# Side-chain swaps in a minibinder against 2-iminobutanoate/2-iminopropanoate deaminase

The starting design was a 78-residue minibinder that laid two helices and their connecting loop against its target, a 2-iminobutanoate/2-iminopropanoate deaminase from Pseudomonadota. All structures and binding effects described here were computed, not measured.

Target sequence: MRITMQSPAIPAPRFRYSPCVRIGQVYQVSGMVALDPVSGQLEGGGVGAETTRILANLLAALPDYGLTLDDLLIARIFTTRFEQFSAINAAWEAVFDERVTPPARTTVGVSALPLNATVEIEFSFVKSSLRKVHQK

Starting binder sequence: MKKKIKYKVSKKLAKKFEKKLIKNPEFVREETVQEVFRALYLFMSGKKKEITEEELSEVLDKAFKKYPKLKKLFEKIK

Structure prediction before any mutation:
């Protein structure tokens, strides 16, 4: 019943976890750090650059999952640099602009992330069967 | 009728372009640019002809027609 999802924009995991799993209409994306999709190496450059890379990889993967940003229920942002929240938020708002309703969101500071990343984001999607409910 | 490859892209050029493109967050949101990212990743991965040179060139042509600034960025690093 639970299946794994794949995309060329998401590197194959090097450890025992699934980058994305689906059951029914629920999709759970593992926490993403700013990986180059081809090399699988972390691309640093600060919290803004890491956030942009994570979102770019996600967006490139969504067609392979059959999803759009309108299906995003919640994003959970983890950062080792919470004092730089404004830079994370600026990168985020460049993607979640007026053309899409933003998801629920949590942002918290943490002491460390894999590969010395400064940002990690976990995403949960629910595939909606109806995007427009009313005619008038 | 055989199509000519309008944009010839080596793996080295594809990598340069992707790195430049990712630094421009205003393009990251654009659906046509998301198609470019995906095509570049398939091309650079090299797995079993997941994308041909002709297909990559067509994706680039579509994006450059829609975003002349993107074409300028590409030509600068060529």
């Amino acid at each position: 019943m639970r299946i794994t999802m794949q995309s060329p924009a998401i590197p194959a995991p090097r450890f025992r976890y699934s980058p994305c799993v689906r059951i029914g209409q629920v999709y759970q994306v593992s926490g993403m750090v700013a990986l180059d999709p081809v090399s699988g190496q972390l691309e640093g450059g600060g919290v803004g650059a890491e956030t942009t890379r994570i979102l770019a990889n996600l967006l490139a993967a969504l067609p392979d999952y059959g999803l759009t940003l309108d299906d995003l229920l919640i994003a959970r942002i983890f950062t080792t640099r919470f004092e730089q929240f404004s830079a994370i938020n600026a990168a985020w708002e460049a993607v979640f602009d007026e053309r899409v309703t933003p998801p629920a969101r949590t942002t918290v500071g943490v002491s460390a992330l894999p590969l010395n990343a400064t940002v990690e984001i976990e995403f949960s999607f629910v595939k909606s069967s109806l995007r427009k409910v009313h005619q008038k | 009728m055989k199509k000519k490859i309008k944009y010839k892209v080596s793996k080295k050029l594809a990598k340069k372009f992707e790195k430049k493109l990712i630094k421009n967050p205003e393009f990251v949101r654009e659906e046509t640019v998301q198609e470019v990212f995906r095509a570049l990743y398939l091309f650079m991965s090299g797995k079993k002809k997941e994308i041909t040179e002709e297909e990559l060139s067509e994706v680039l042509d579509k994006a450059f027609k829609k975003y002349p600034k993107l074409k300028k960025l590409f030509e600068k690093i060529k």

On binder helix 1, E18 formed a salt bridge with target R53 but lay near the like-charged target E43. Binder K19 paired with target D36 and E43, and binder I22 rested against target R53. In the binder's loop, V28 touched target A56 and V95, R29 hydrogen-bonded to the backbone of target V95 while lying near target R99, and E30 paired with that arginine.

On binder helix 2, Q34 met target L59, R38 formed a salt bridge with target D64, and Y41 lay against target P37 and hydrogen-bonded to target R53. Binder L42 and M44 touched target P8 and V38, respectively. Each variant was compared with the working design, meaning the best one up to that point.

## 1. R38->Y

The helix 2 swap R38->Y was evaluated for its effect on binding, and the prediction was unfavorable. Tyrosine lay against target P63 and D64, replacing the salt bridge to D64 with a hydrogen bond. The binder shifted and its K15 gained salt bridges with target D36 and E43, but these apparently did not make up for the arginine.

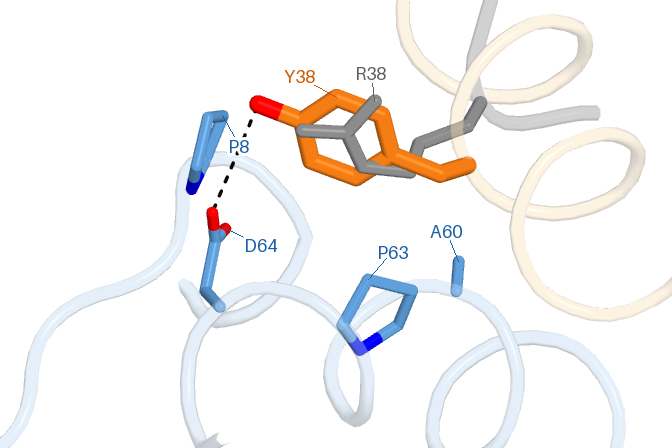
Binder swap R38->Y, with the old side chain in gray, the new one in orange, and target P8, A60, P63 and D64 in blue. Only one of the repeated predictions is pictured each time, with dashes for its possible hydrogen bonds; only those that persist from model to model count as bonds in the text.

## 2. R38->F

Predicted binding after R38->F deteriorated sharply. The variant could not be placed reliably on the target. Phenylalanine offers target D64 neither a charge nor a hydrogen bond donor, which may explain why it fared even worse than tyrosine.

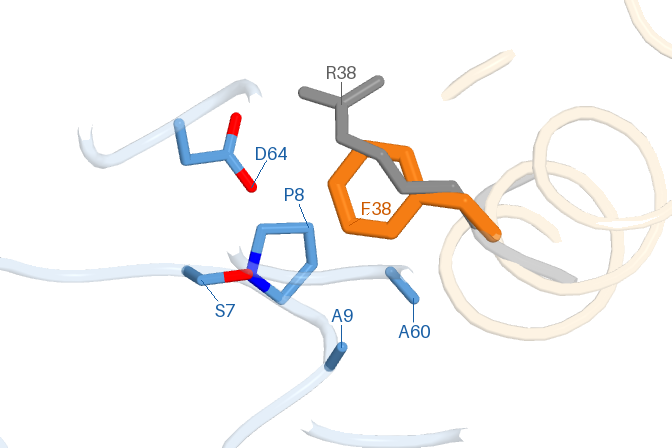
R38->F laid onto the earlier design's pose, near target P8, A60 and D64.

## 3. Q34->M

Per the model, Q34->M on helix 2 probably boosted affinity by a large margin. Glutamine had touched target L59, whereas methionine reached target L62, P63 and T68. The binder shifted: its I22 left target R53 and met L55, its K15 paired with target D36, and its E18 moved away from target E43. A flexible nonpolar side chain plausibly suited this largely hydrophobic patch, and the new seating may also have helped. M34 was carried forward in the working design.

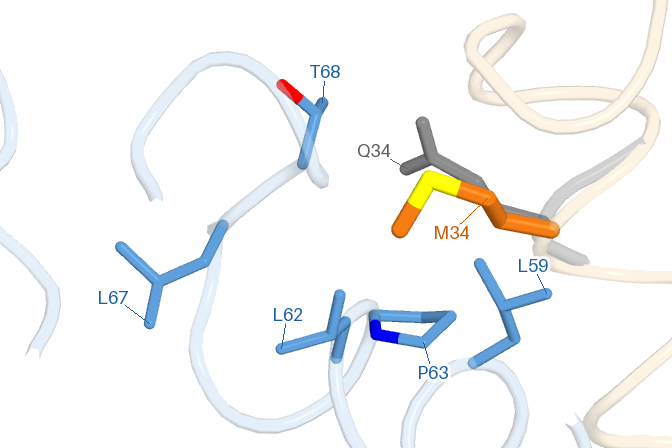
Q34->M beside target L59, L62, P63 and T68, with the old binder laid onto the new pose.

## 4. M44->Q

The M44->Q variant was predicted to bind much worse. On helix 2, methionine had covered target P37 and V38, but glutamine made no lasting contact, and binder I22 also lost target L59. The two side chains are similar in length, so the polar amide was probably a poor match for this nonpolar stretch of target loop.

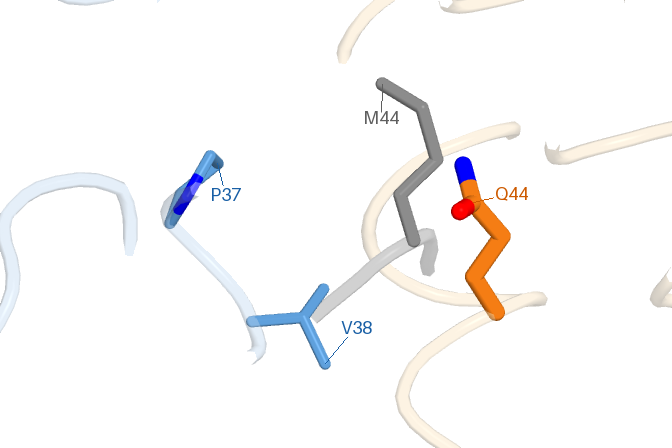
M44->Q beside target P37 and V38.

## 5. P25->A

The swap P25->A was made in the binder's loop, and the computed outcome was an improvement. Proline had touched target V95, D97 and R99. Alanine kept V95 and D97, while the neighboring binder E26 settled against target R99. Removing the proline ring may have let the loop adjust without adding bulk. A25 joined M34 in the working design.

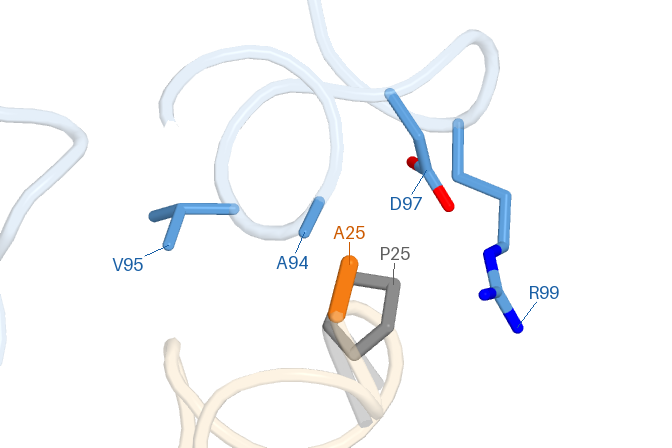
P25->A with target A94, V95, D97 and R99.

## 6. I22->F

When I22->F on helix 1 was evaluated, the prediction was unfavorable. Like isoleucine, phenylalanine contacted target T52, L55, A56, L59 and V95. However, binder E18, A25 and E26 lost their packing against target A56, D97 and R99, respectively, suggesting that the larger ring fitted at its neighbors' expense.

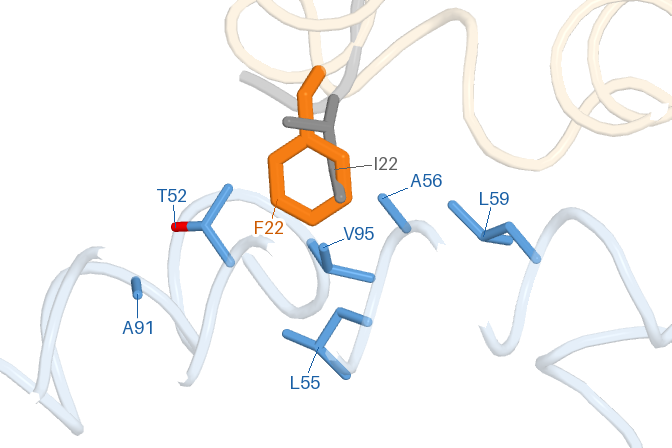
I22->F among target T52, L55, A56, L59 and V95.

## 7. R38->Y

Modelled binding after R38->Y, now alongside M34 and A25, deteriorated greatly. Arginine had lain along target A60 and P63 and formed a salt bridge with target D64; with tyrosine, no dependable bound arrangement emerged. Losses in both backgrounds suggested that the charge pair mattered in either seating.

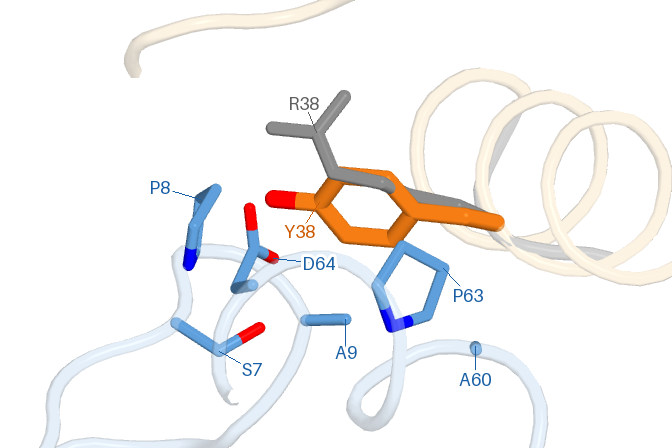
R38->Y laid onto the earlier design's pose, near target A60, P63 and D64.

## 8. K23->M

According to the model, K23->M on helix 1 probably did not alter affinity. Lysine and methionine both only grazed target A94, so there was seemingly little to gain from a more hydrophobic side chain. The working design kept K23.

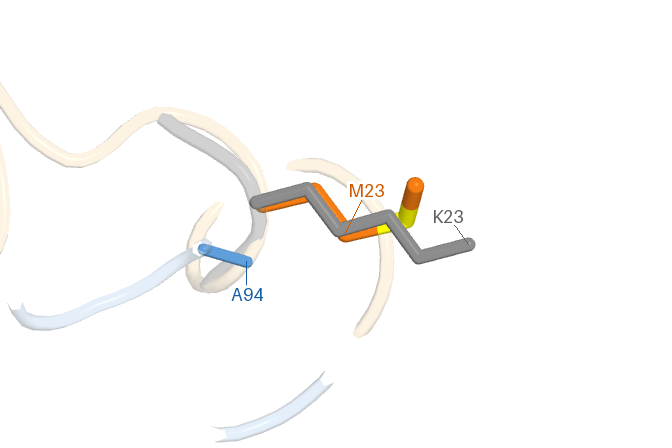
K23->M beside target A94.

## 9. M44->Q

The M44->Q variant, this time built on the design carrying A25, was expected to bind far worse. Here glutamine retained methionine's contacts with target P37 and V38, so the contacts alone did not explain the loss. One possibility was the cost of stripping water from an amide against nonpolar side chains.

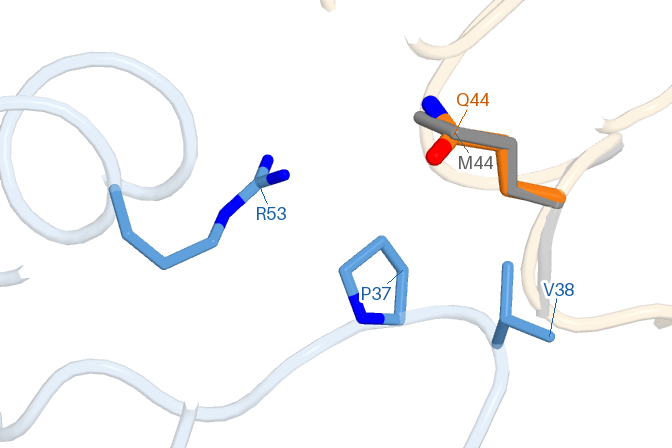
M44->Q with target P37, V38 and R53.

## 10. Y41->I

Helix 2 received the swap Y41->I, and the predicted outcome was a steep decline. Tyrosine had hydrogen-bonded to the backbone of target A9 and nestled among target A9, P37, N57 and A60. Isoleucine kept only the packing with A9 and P37. The binder also shifted, drawing its I22 off target T52 and L55. The shorter, branched side chain probably could not span the target's loops and helix as tyrosine had.

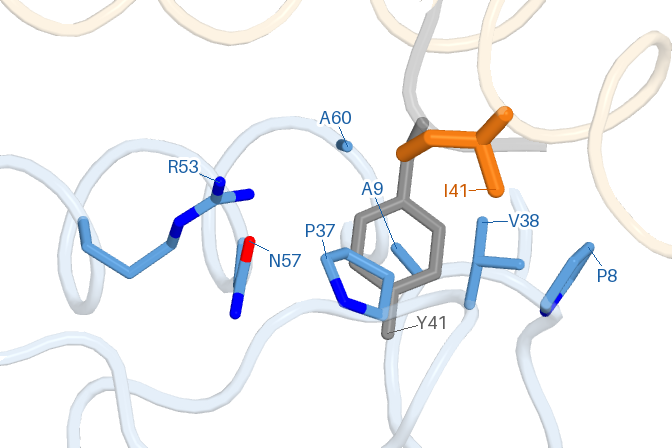
Y41->I with target A9, P37, N57 and A60.

## 11. Y41->M

Y41->M was assessed for its effect on binding, and the computed verdict was strongly unfavorable. Methionine reached target P37, N57 and A60 but lost target A9 and its backbone hydrogen bond. Binder M44 also parted from target V38, and binder S45 from target P37. Together with the isoleucine result, this suggested that nonpolar bulk could not replace a ring bearing a hydroxyl, although neither swap separated those two features.

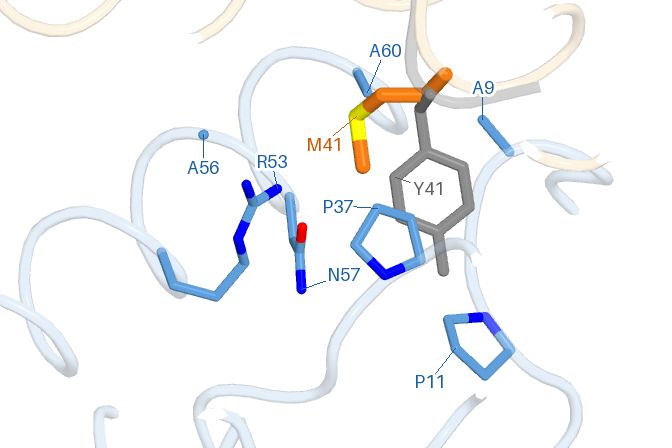
Y41->M with target A9, P37, N57 and A60.

## 12. F37->M

Predicted binding after F37->M on helix 2 fell steeply. Phenylalanine had rested on target L59 and A60, whereas methionine found no consistent partner. The pose shifted, and binder I22 lost target T52 and L55 while returning to target R53. The broad, rigid ring may have helped hold the binder in register on the target helix.

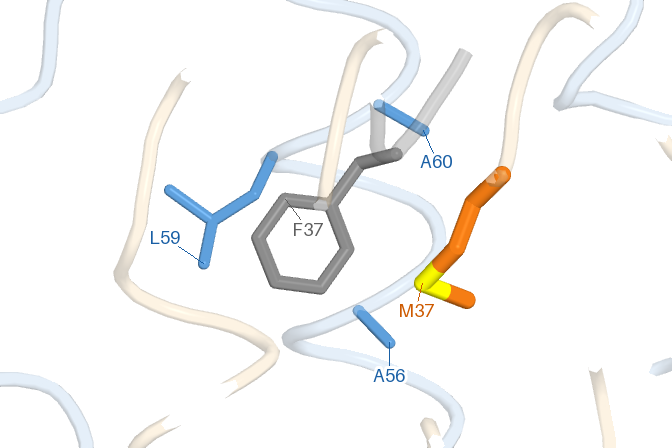
F37->M facing target A56, L59 and A60.

## 13. F37->V

Per the model, F37->V probably lowered affinity, though less severely than methionine had. Valine kept target L59 but not A60. Binder I22 lost target T52, L55 and V95, while binder R29 gained target L69. A compact hydrophobic group appeared to preserve only part of the ring's support.

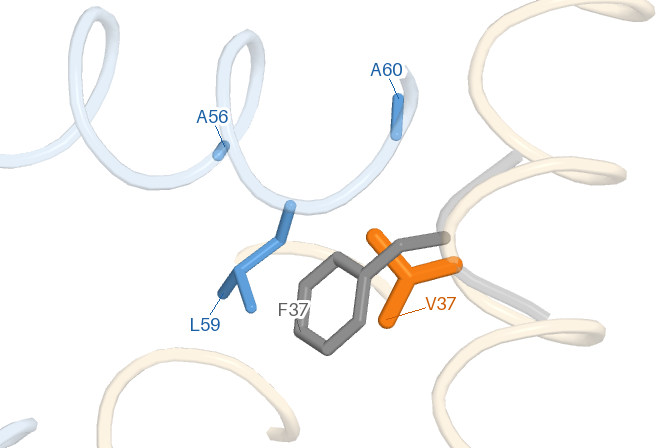
F37->V facing target A56, L59 and A60.

## 14. K23->N

The K23->N variant was predicted to bind about as well as the working design. Asparagine, like lysine, merely brushed target A94. With charged, nonpolar and neutral polar residues faring alike, this position seemed peripheral to the interface. K23 was retained.

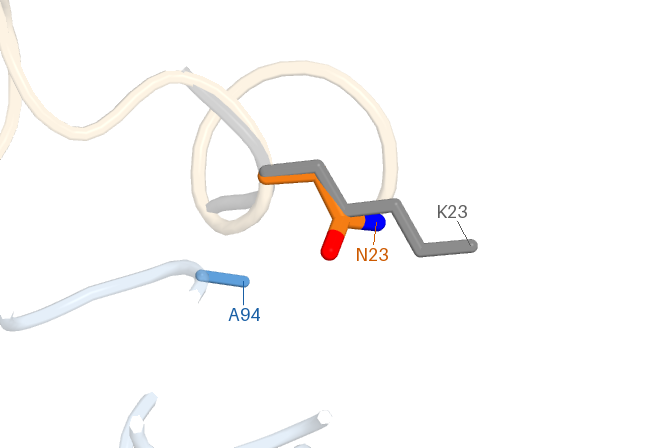
K23->N beside target A94.

## 15. A25->Y

The swap A25->Y was made in the binder's loop, and the modelled outcome was a decline. Tyrosine kept target V95 and D97 and also reached target V100, but binder E26 no longer packed against target R99. The ring may have disturbed the loop arrangement that alanine allowed, outweighing its added contact.

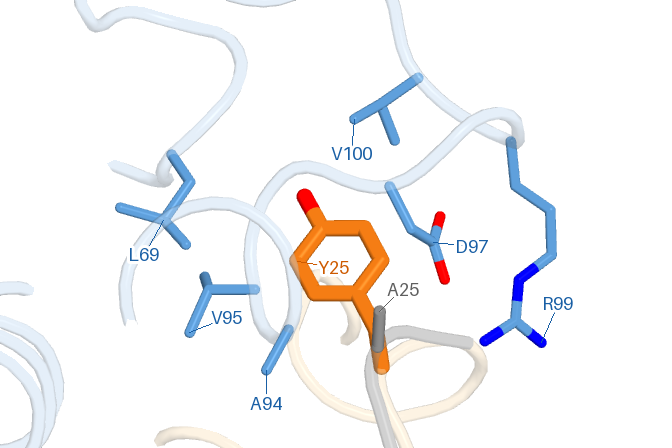
A25->Y with target V95, D97, R99 and V100.

## 16. I22->V

On evaluation of I22->V, the prediction was strongly unfavorable. Valine touched target R53 and A56, giving up isoleucine's contacts with target T52, L55, L59 and V95, and binder L42 lost target A9. Although only one carbon smaller, valine apparently lacked the reach to fill this hydrophobic site.

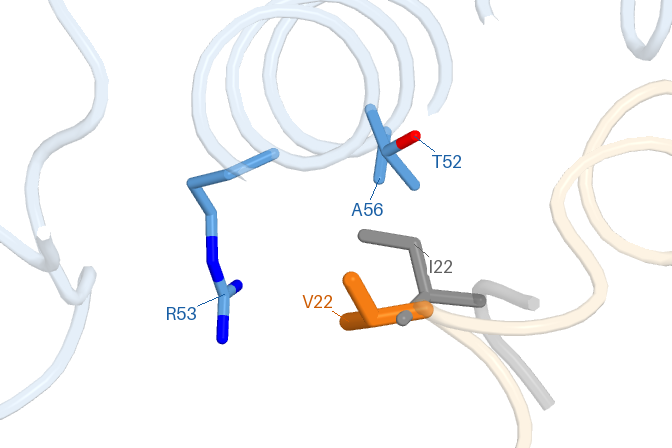
I22->V near target T52, R53 and A56, with the old binder laid onto the new pose.

## 17. I22->A

Computed binding after I22->A deteriorated severely. The binder's placement became uncertain, so no new contacts could be assigned. A methyl group would leave most of isoleucine's space among target L55, L59 and V95 empty, probably worsening the shortfall inferred for valine.

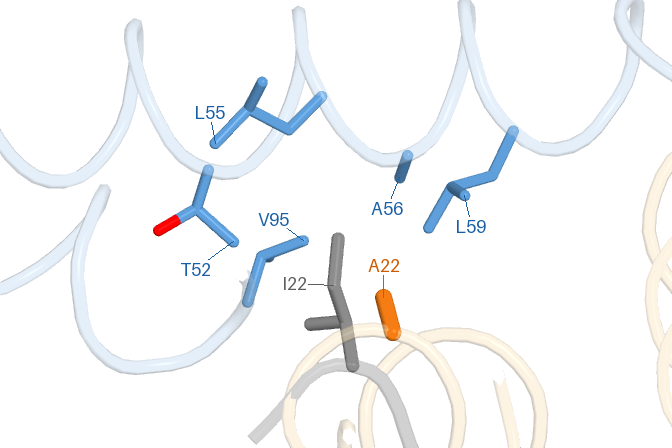
I22->A with target T52, L55, A56, L59 and V95.

## 18. M44->R

The model indicated that M44->R probably lowered affinity greatly. Arginine kept target V38 and formed a salt bridge with target D36, but it lost target P37 and brought its positive charge near target R53. Elsewhere, binder Y41 gained a hydrogen bond to target N57, while binder E18, E35 and E50 lost packing contacts. Repulsion and poorer nonpolar coverage plausibly outweighed the new polar interactions.

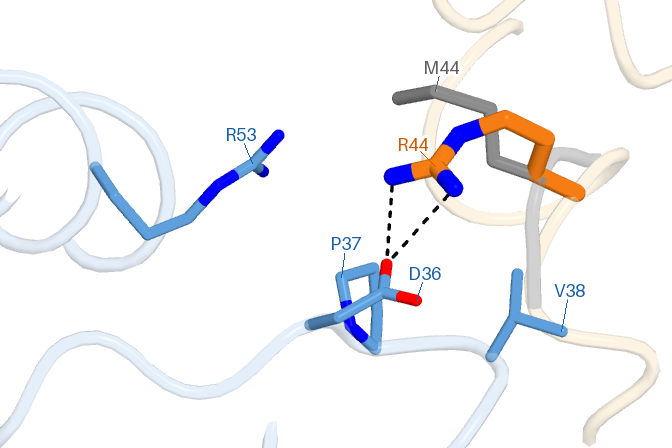
M44->R with target D36, P37, V38 and R53.

## 19. A25->I

The A25->I variant was predicted to bind far worse. Isoleucine kept target V95 but lost target D97, a modest change that did not by itself explain so large a drop. Branching close to the backbone may have been hard for the binder's loop to accommodate.

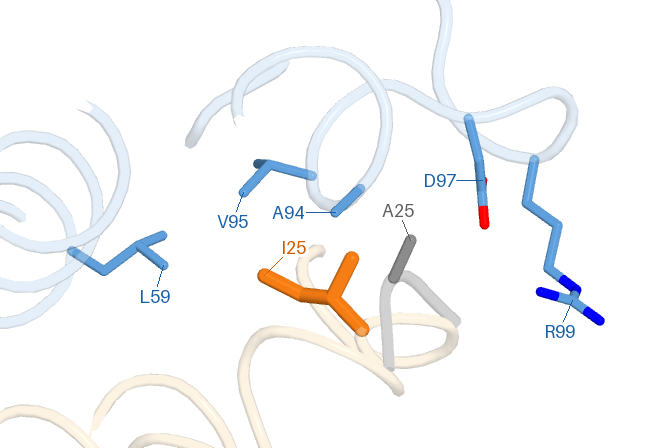
A25->I with target A94, V95, D97 and R99.

## The final design and what the target wants

The best design overall carried Q34->M and P25->A. It was predicted to bind far better than the starting design, and its interface was modelled with confidence.

Final binder sequence: MKKKIKYKVSKKLAKKFEKKLIKNAEFVREETVMEVFRALYLFMSGKKKEITEEELSEVLDKAFKKYPKLKKLFEKIK

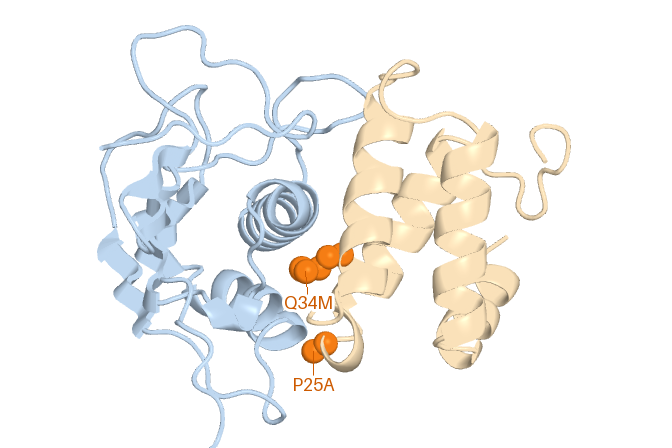
The whole final complex, with the target in pale blue, the binder in pale orange, and the changed binder side chains A25 and M34 as orange spheres.

The predictions favored a closely fitted nonpolar surface along the target helix running through L55, L59 and P63. On the binder, this meant methionine rather than glutamine at 34, an aromatic ring at 37, and isoleucine at 22, where both larger and smaller replacements lost ground. Facing the target loop around P37 and V38, they favored uncharged, hydrophobic methionine at binder position 44 and tyrosine at 41, which also hydrogen-bonded to the backbone of target A9.

Around this core, the predictions favored arginine at binder position 38, opposite target D64, and a small alanine at binder position 25, beside target V95 and D97. Binder position 23 tolerated both replacements tried. The choices predicted to weaken the binder were uncharged aromatics at 38, proline or bulky residues at 25, nonaromatic residues at 37 or 41, and a polar or positive side chain at 44, even one that gained a salt bridge.